Substitutions in a minibinder against tryptophan synthase alpha chain

The target was a bacterial tryptophan synthase alpha chain.

Target sequence: MHLDQFIHQQRQQKDILLMSHTVLGYPAWEDNRKAIAAMVQAGVELIELQFPFSEPIADGPILLAANHGAIQTGTSIQDCFHFAAEITQRYPQTRFVIMTYVNILFKYGIRNFVTTAAQSGIAGCIIPDLPPEQAAAYITICREQSLATIFLVTPENSLQRIQQIIDYTSGLIYCVARPGVTGQQTLFSTQLHQYLYRVHAMTSLPIAVGFGIQSADDVQDLIGSADIATVGTYAVQYYCEHGADALQRLMQGLRTG

Starting binder sequence: MYSNEELLEALENGDAEAGDFGYELMRFAMKELGLISESKYQRVAYAYAQGDYALESKILAAIFEEIGEEEYEEFLEKFKEYLEKQ

Predicted complex (target, then binder):
Amino acid sequence: MHLDQFIHQQRQQKDILLMSHTVLGYPAWEDNRKAIAAMVQAGVELIELQFPFSEPIADGPILLAANHGAIQTGTSIQDCFHFAAEITQRYPQTRFVIMTYVNILFKYGIRNFVTTAAQSGIAGCIIPDLPPEQAAAYITICREQSLATIFLVTPENSLQRIQQIIDYTSGLIYCVARPGVTGQQTLFSTQLHQYLYRVHAMTSLPIAVGFGIQSADDVQDLIGSADIATVGTYAVQYYCEHGADALQRLMQGLRTG
Amino acid sequence: MYSNEELLEALENGDAEAGDFGYELMRFAMKELGLISESKYQRVAYAYAQGDYALESKILAAIFEEIGEEEYEEFLEKFKEYLEKQ
């Protein structure tokens, strides 16, 4: 089942879906297994498996520490694919997407990377620093392997640019939301809904949105405007600070209040 | 409105509550001046989507790397002017 079809099917049963996040090899592989088990037990439908790569200029402090930690333990691309194959086989009702960087894609080889990802049971890939106009081979090979090519849009993109990105995108469109000014949550919510409404008007692709979601109130605000709420570095930190049982309770609580 | 001193101080300290400044800085550098490649912009945008907000000093470092020391002070004056028009 293609990723967009899976998302549409799940949305028939749920007002909004969750996508959460792991950095493979950080803090350790067993932590990744425990965190993913907790997320799956909480009913999370999509999980990003980040293949680590350090880029100090582009990463914030949380992702920088996680990427460095995974690299310091000797995490290889091949280790990441072996883990992906294990986890996708263990949880066939959950969808897993690879998140990684253009340097990893090119170092491994585009065809080798995409073919191995498909053989590992991966539903799609997010490569934020690969512009879609420079991605023709990647997109073509992903289509051959039925892997979603997930691209990002931002509020700063023109309508023309959003349409161009949508035309290359499959599976879901990843909307970066603009963080609000402190104490201006009502204005942020209005601007967010207007932005998401514009994207909805332009595509039938499922819409995922991220802006540092941490609470049930954040998720509740998105119902009717987005298909998927993304819980990123907060989930990684929460596991590290509080453990798997607490992470499960957090994720369970995001949709039930 | 923030003064230039307040904005620069907030950005240099990596204050998470100054996330709007980082977004405006990134928007200005990319949208108005074309100084940041779309590839780098998208990777920074992904970090923002993940809630990893303390990127302001890294955005400034990327701009400094791209345009060099001589043009960096002019960039900061143009950014102040841009903010005043918002």

All structures and binding outcomes described here were predicted by computation, and none was measured in an experiment.

Predicted binding after the binder substitution K58E was about the same as for the starting design. Lys58, in the binder's fourth helix, had rested against target Ile57 and hydrogen-bonded to the backbone of target Asp59, whereas glutamate found no lasting partner. Binder Arg43 picked up the contact with Ile57, and binder Ala54 met target Ala58, which may have offset the loss. The starting design was retained.

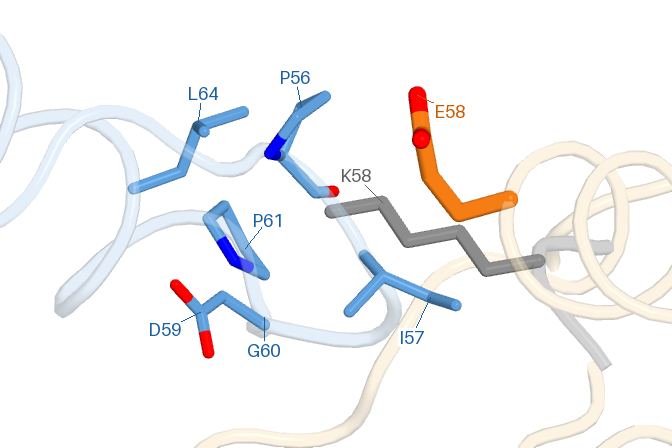
K58E near target Ile57, Asp59 and Gly60, with the old side chain in gray, the new one in orange and target residues in blue. Only one of the repeated predictions is pictured each time, with dashes for its possible hydrogen bonds; the text goes by what most predictions agree on, which may be fewer bonds.

In the modelled complex, the Y41H variant bound about as favorably as the starting design. Tyr41, in the binder's third helix, had lain against target Thr154, while the smaller histidine ring only grazed Thr154 and target Glu156. The looser fit apparently cost little, but the substitution was not kept.

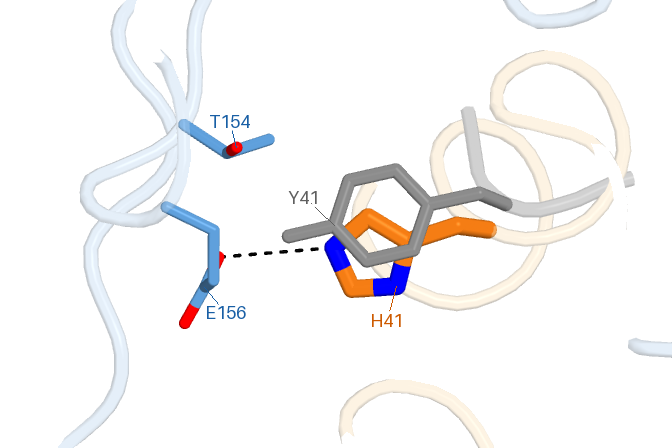
Y41H beside target Thr154 and Glu156.

The predicted outcome of S39K for engagement of the target was a loss. Ser39, in the third helix, had sat against target Asp129 and Pro131. With lysine there, the binder could not be placed reliably. A positive charge beside an aspartate might look attractive, but the long side chain probably lacked room. Serine stayed.

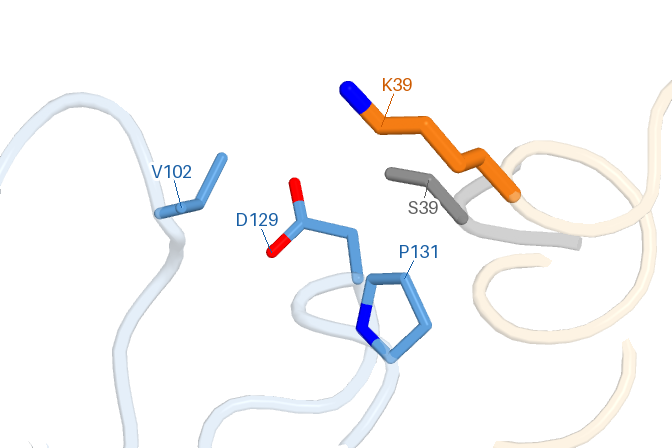
S39K with target Val102, Asp129 and Pro131.

G51Y was a loss for computed binding. Gly51, in the loop after the binder's third helix, had only brushed target Ile62, Gly212 and Thr233, and the tyrosine variant had no dependable binding arrangement. Glycine fits tight spaces and allows unusual backbone turns, and either property could explain why it mattered despite so little contact. The variant was dropped.

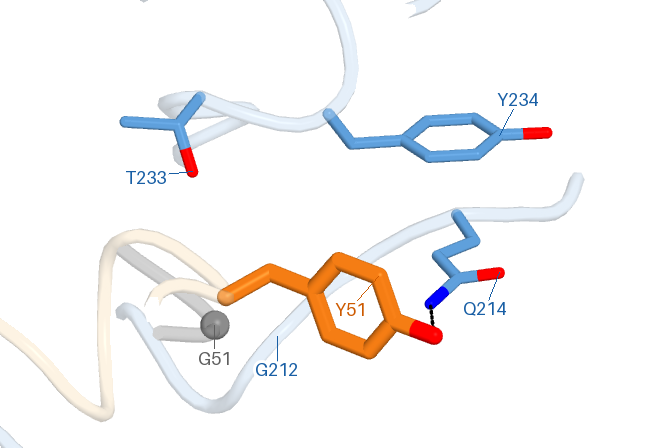
G51Y near target Gly212, Gln214, Thr233 and Tyr234.

Binding after E24D was predicted to be essentially unchanged. Glu24, in the binder's second helix, had formed a salt bridge with target Arg178, and aspartate formed it too. The charge pair evidently tolerated a side chain one carbon shorter. Glu24 was retained.

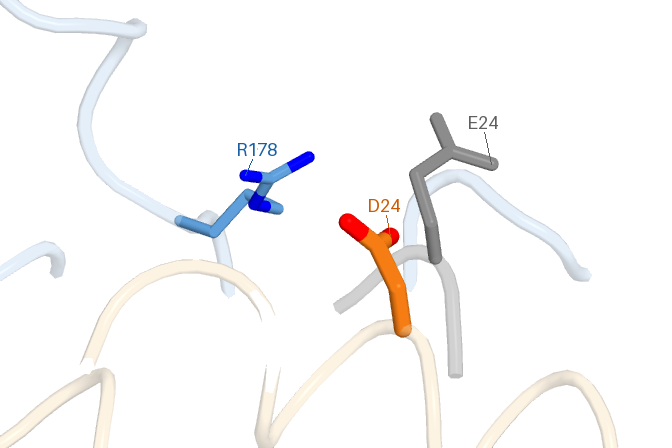
E24D next to target Arg178.

Modelled with the target, the Y23F variant bound about as well as the starting design. Tyr23, also in the second helix, had touched target Glu156, Arg178 and Pro179, while phenylalanine kept only Arg178. The hydroxyl and the wider contact seemed to add little at this stage. The substitution was not carried forward.

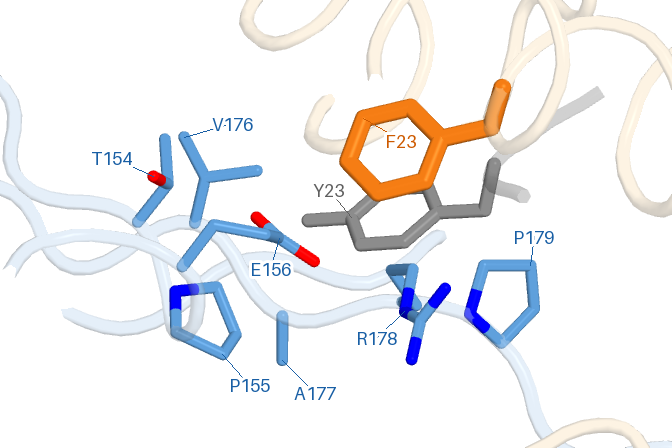
Y23F alongside target Glu156, Arg178 and Pro179.

For A49Y, the computed outcome was poorer engagement of the target. Ala49, in the third helix, had nestled against target Tyr174, Val176 and Gly210, with backbone hydrogen bonds to the backbone of target Phe211 and Gly212. The tyrosine variant could not be positioned with confidence. Where two main chains approach so closely, a large ring would probably force them apart. Alanine stayed.

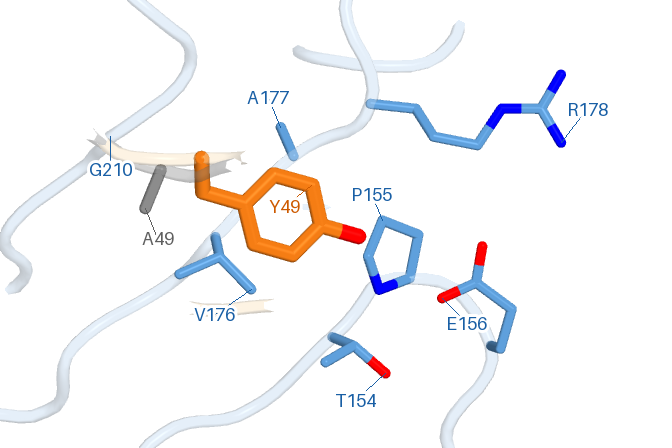
A49Y among target residues including Val176, Ala177 and Gly210.

Y41F was a predicted gain for binding. Binder Tyr41 had contacted target Thr154, and phenylalanine settled against both Thr154 and target Glu156. Unlike tyrosine or histidine, phenylalanine has no polar group on its ring, so it may have been easier to draw out of water and onto this surface. This variant became the best design so far.

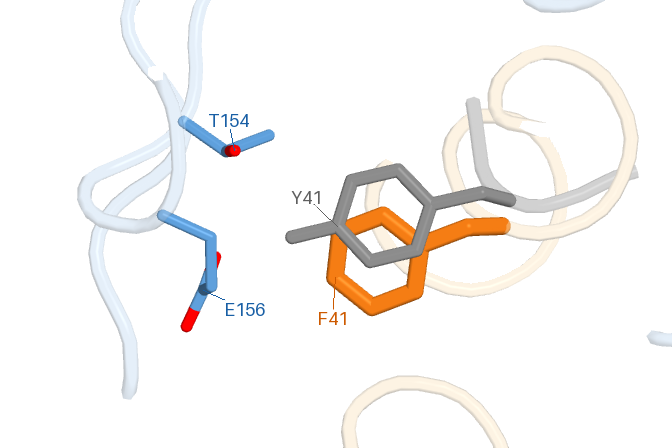
Y41F beside target Thr154 and Glu156.

Expected binding after Q50M was about the same as for the best design so far. Gln50, at the end of the third helix, had hydrogen-bonded to target His21 and Tyr174. Methionine gave up those bonds but still lay against target His21 and Gly232 and preserved the backbone hydrogen bonds to target Thr233. Binder Arg43 also gained a contact with target Phe53. Filling the space and holding the backbone in place may have mattered more than the amide. Gln50 was retained.

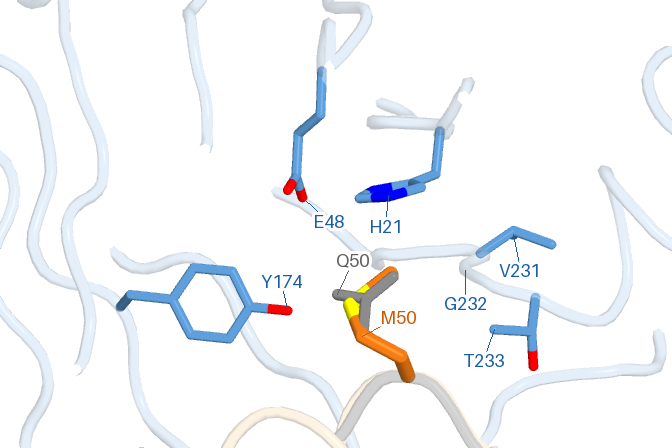
Q50M with target His21, Tyr174, Gly232 and Thr233.

In the computed complex, the S39A variant bound about as favorably as the best design so far. Alanine touched target Asp129 and Pro131 just as serine had. Taken with the lysine result, this suggested that small size counted for more than the hydroxyl at binder position 39. Serine again stayed.

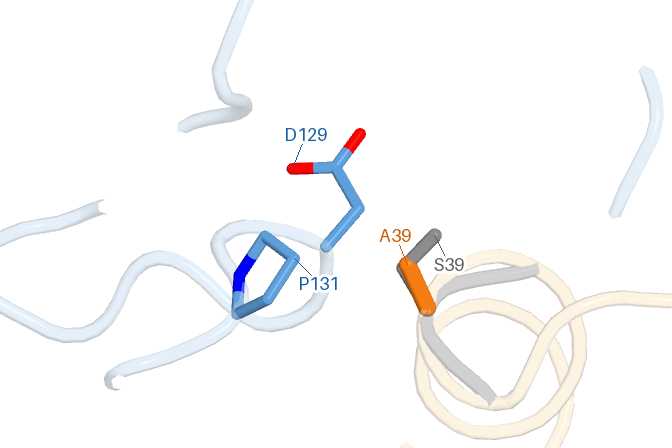
S39A next to target Asp129 and Pro131.

The modelled outcome of F41M was a loss in target engagement. Binder Phe41 had rested on target Thr154 and Glu156, but methionine held no consistent contact. A nonpolar side chain was apparently not enough, and a flat, rigid ring may have suited this surface better than a flexible chain. Phe41 was kept.

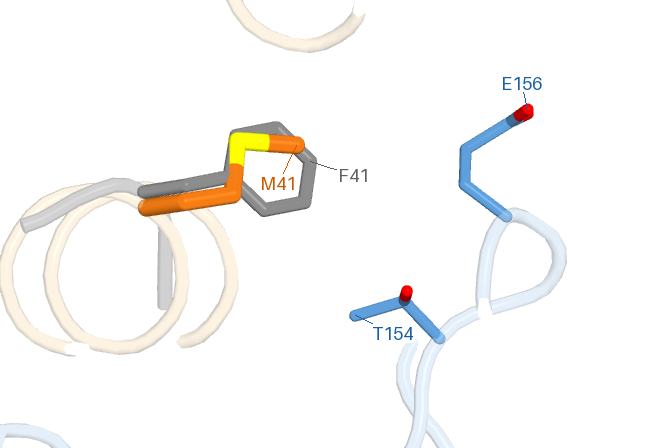
F41M beside target Thr154 and Glu156.

Q42N was a gain for predicted binding. Gln42, in the third helix, had hydrogen-bonded to the backbone of target Leu152. The shorter asparagine leaned against Leu152 and bonded to the backbone of target Pro128 instead. Elsewhere, binder Met30 met target Glu156, binder Ser39 gained a hydrogen bond to the backbone of target Asp129, and binder Glu38 no longer sat near the like charge of target Glu133. The shorter amide may have let the helix seat more comfortably. The best design so far now carried Y41F+Q42N.

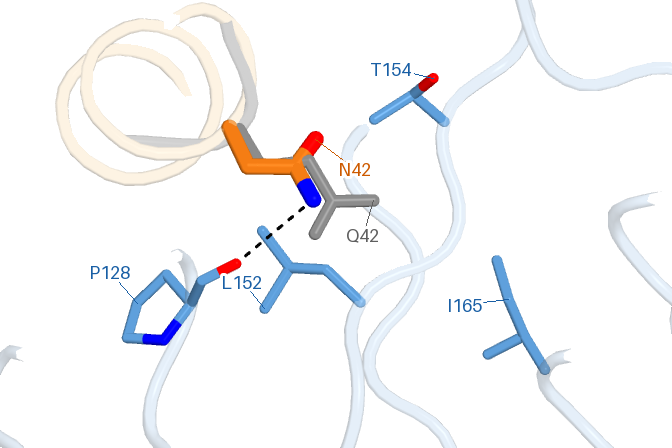
Q42N among target Pro128, Leu152, Thr154 and Ile165.

Binding after R43M was predicted to be stronger. Arg43, in the third helix, had contacted target Glu55, Tyr101 and Asp129, forming salt bridges with both acids. Methionine gave up the bridges, stayed against Tyr101 and Asp129, and reached target Ile62. The binder also shifted, bringing its Tyr23, Arg27 and Lys40 against target Pro179, Arg178 and Ile62, respectively. In exchange, binder Asn42 and Asp52 lost their hydrogen bonds to target Pro128 and Gly60, and binder Gln50 lost its packing against target His21. Salt bridges do not always repay the cost of stripping water from charges, so a nonpolar chain may have suited this site better, although the shift made the cause hard to isolate. R43M was carried forward.

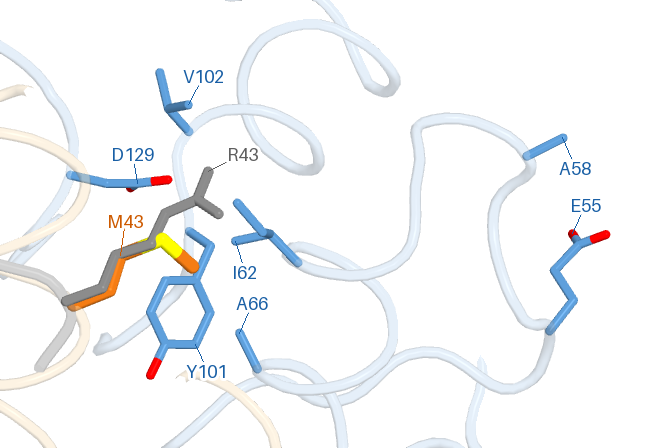
R43M with target Glu55, Ile62, Tyr101 and Asp129.

In the modelled complex, the S3G variant bound less favorably than the best design so far. Ser3, in the binder's N-terminal loop, had only skimmed target Thr182, and glycine made no stable contact. Binder Met1 lost its contacts with target Gly180 and Thr182, and binder Asp20 came away from target Pro179. Glycine's flexibility may have loosened this end of the binder. Ser3 was retained.

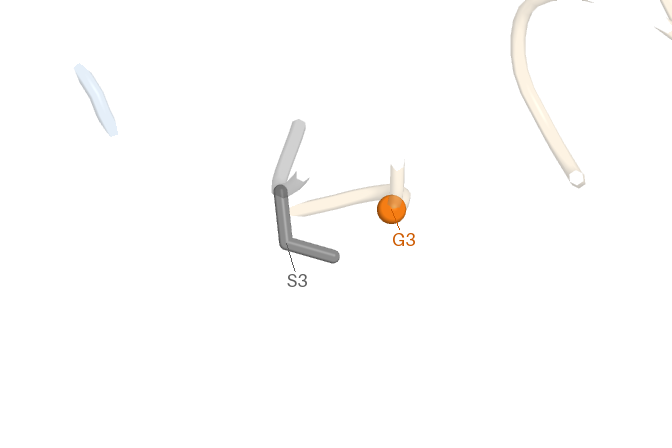
S3G, with the old binder laid onto the new pose and no target residue close enough to be drawn.

The predicted outcome of A16E for engagement of the target was an improvement. Neither alanine nor glutamate at this position in the second helix made steady contact with the target. Binder Met43 gained a contact with target Ile57, while binder Met1 let go of target Gly180, Val181 and Thr182. These contacts did not explain the gain, and they cast doubt on Met1 as the reason for the S3G result. A16E was kept.

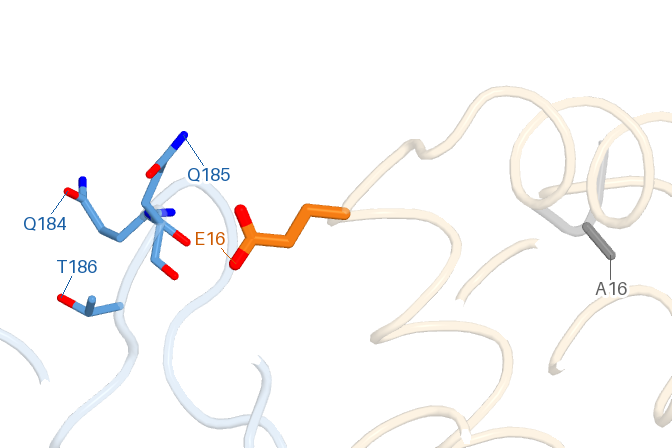
A16E near target Gln184, Gln185 and Thr186, with the old binder laid onto the new pose.

The best design overall carried A16E+Y41F+Q42N+R43M. Its predicted binding was far better than that of the starting design, and its interface was modelled with confidence.

Final binder sequence: MYSNEELLEALENGDEEAGDFGYELMRFAMKELGLISESKFNMVAYAYAQGDYALESKILAAIFEEIGEEEYEEFLEKFKEYLEKQ

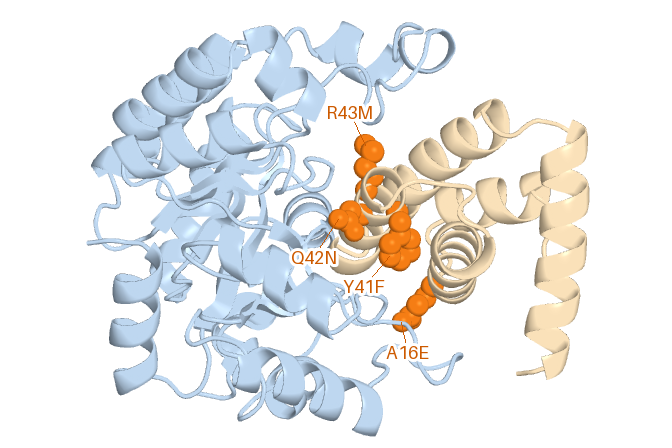
The whole final complex, with the target in pale blue, the binder in pale orange and side chains that differ from the start as orange spheres.

The predictions favored a binder anchored by its third helix. The preferred side chains there were a nonpolar aromatic ring at position 41 against target Thr154 and Glu156, a short amide at 42 against target Leu152, and methionine at 43 against target Pro56, Ile57, Tyr101 and Asp129. Small residues suited binder positions 39 and 49 and loop position 51, while position 50 accepted glutamine or methionine with its backbone bonded to target Thr233. Binder Tyr46 hydrogen-bonded to target Glu48 amid target Met99, Pro128, Leu152 and Tyr174, and binder Glu38 paired with target Arg161, although neither position was varied.

In the binder's second helix, the predictions accepted either tyrosine or phenylalanine at 23 and either acid at 24, both facing target Arg178, and favored glutamate at 16 for unclear reasons. They disfavored lysine at 39, tyrosine at 49 or 51, methionine in place of the ring at 41, and glycine at 3. Overall, they favored close packing along the third helix, with no added bulk where a small residue already met the target.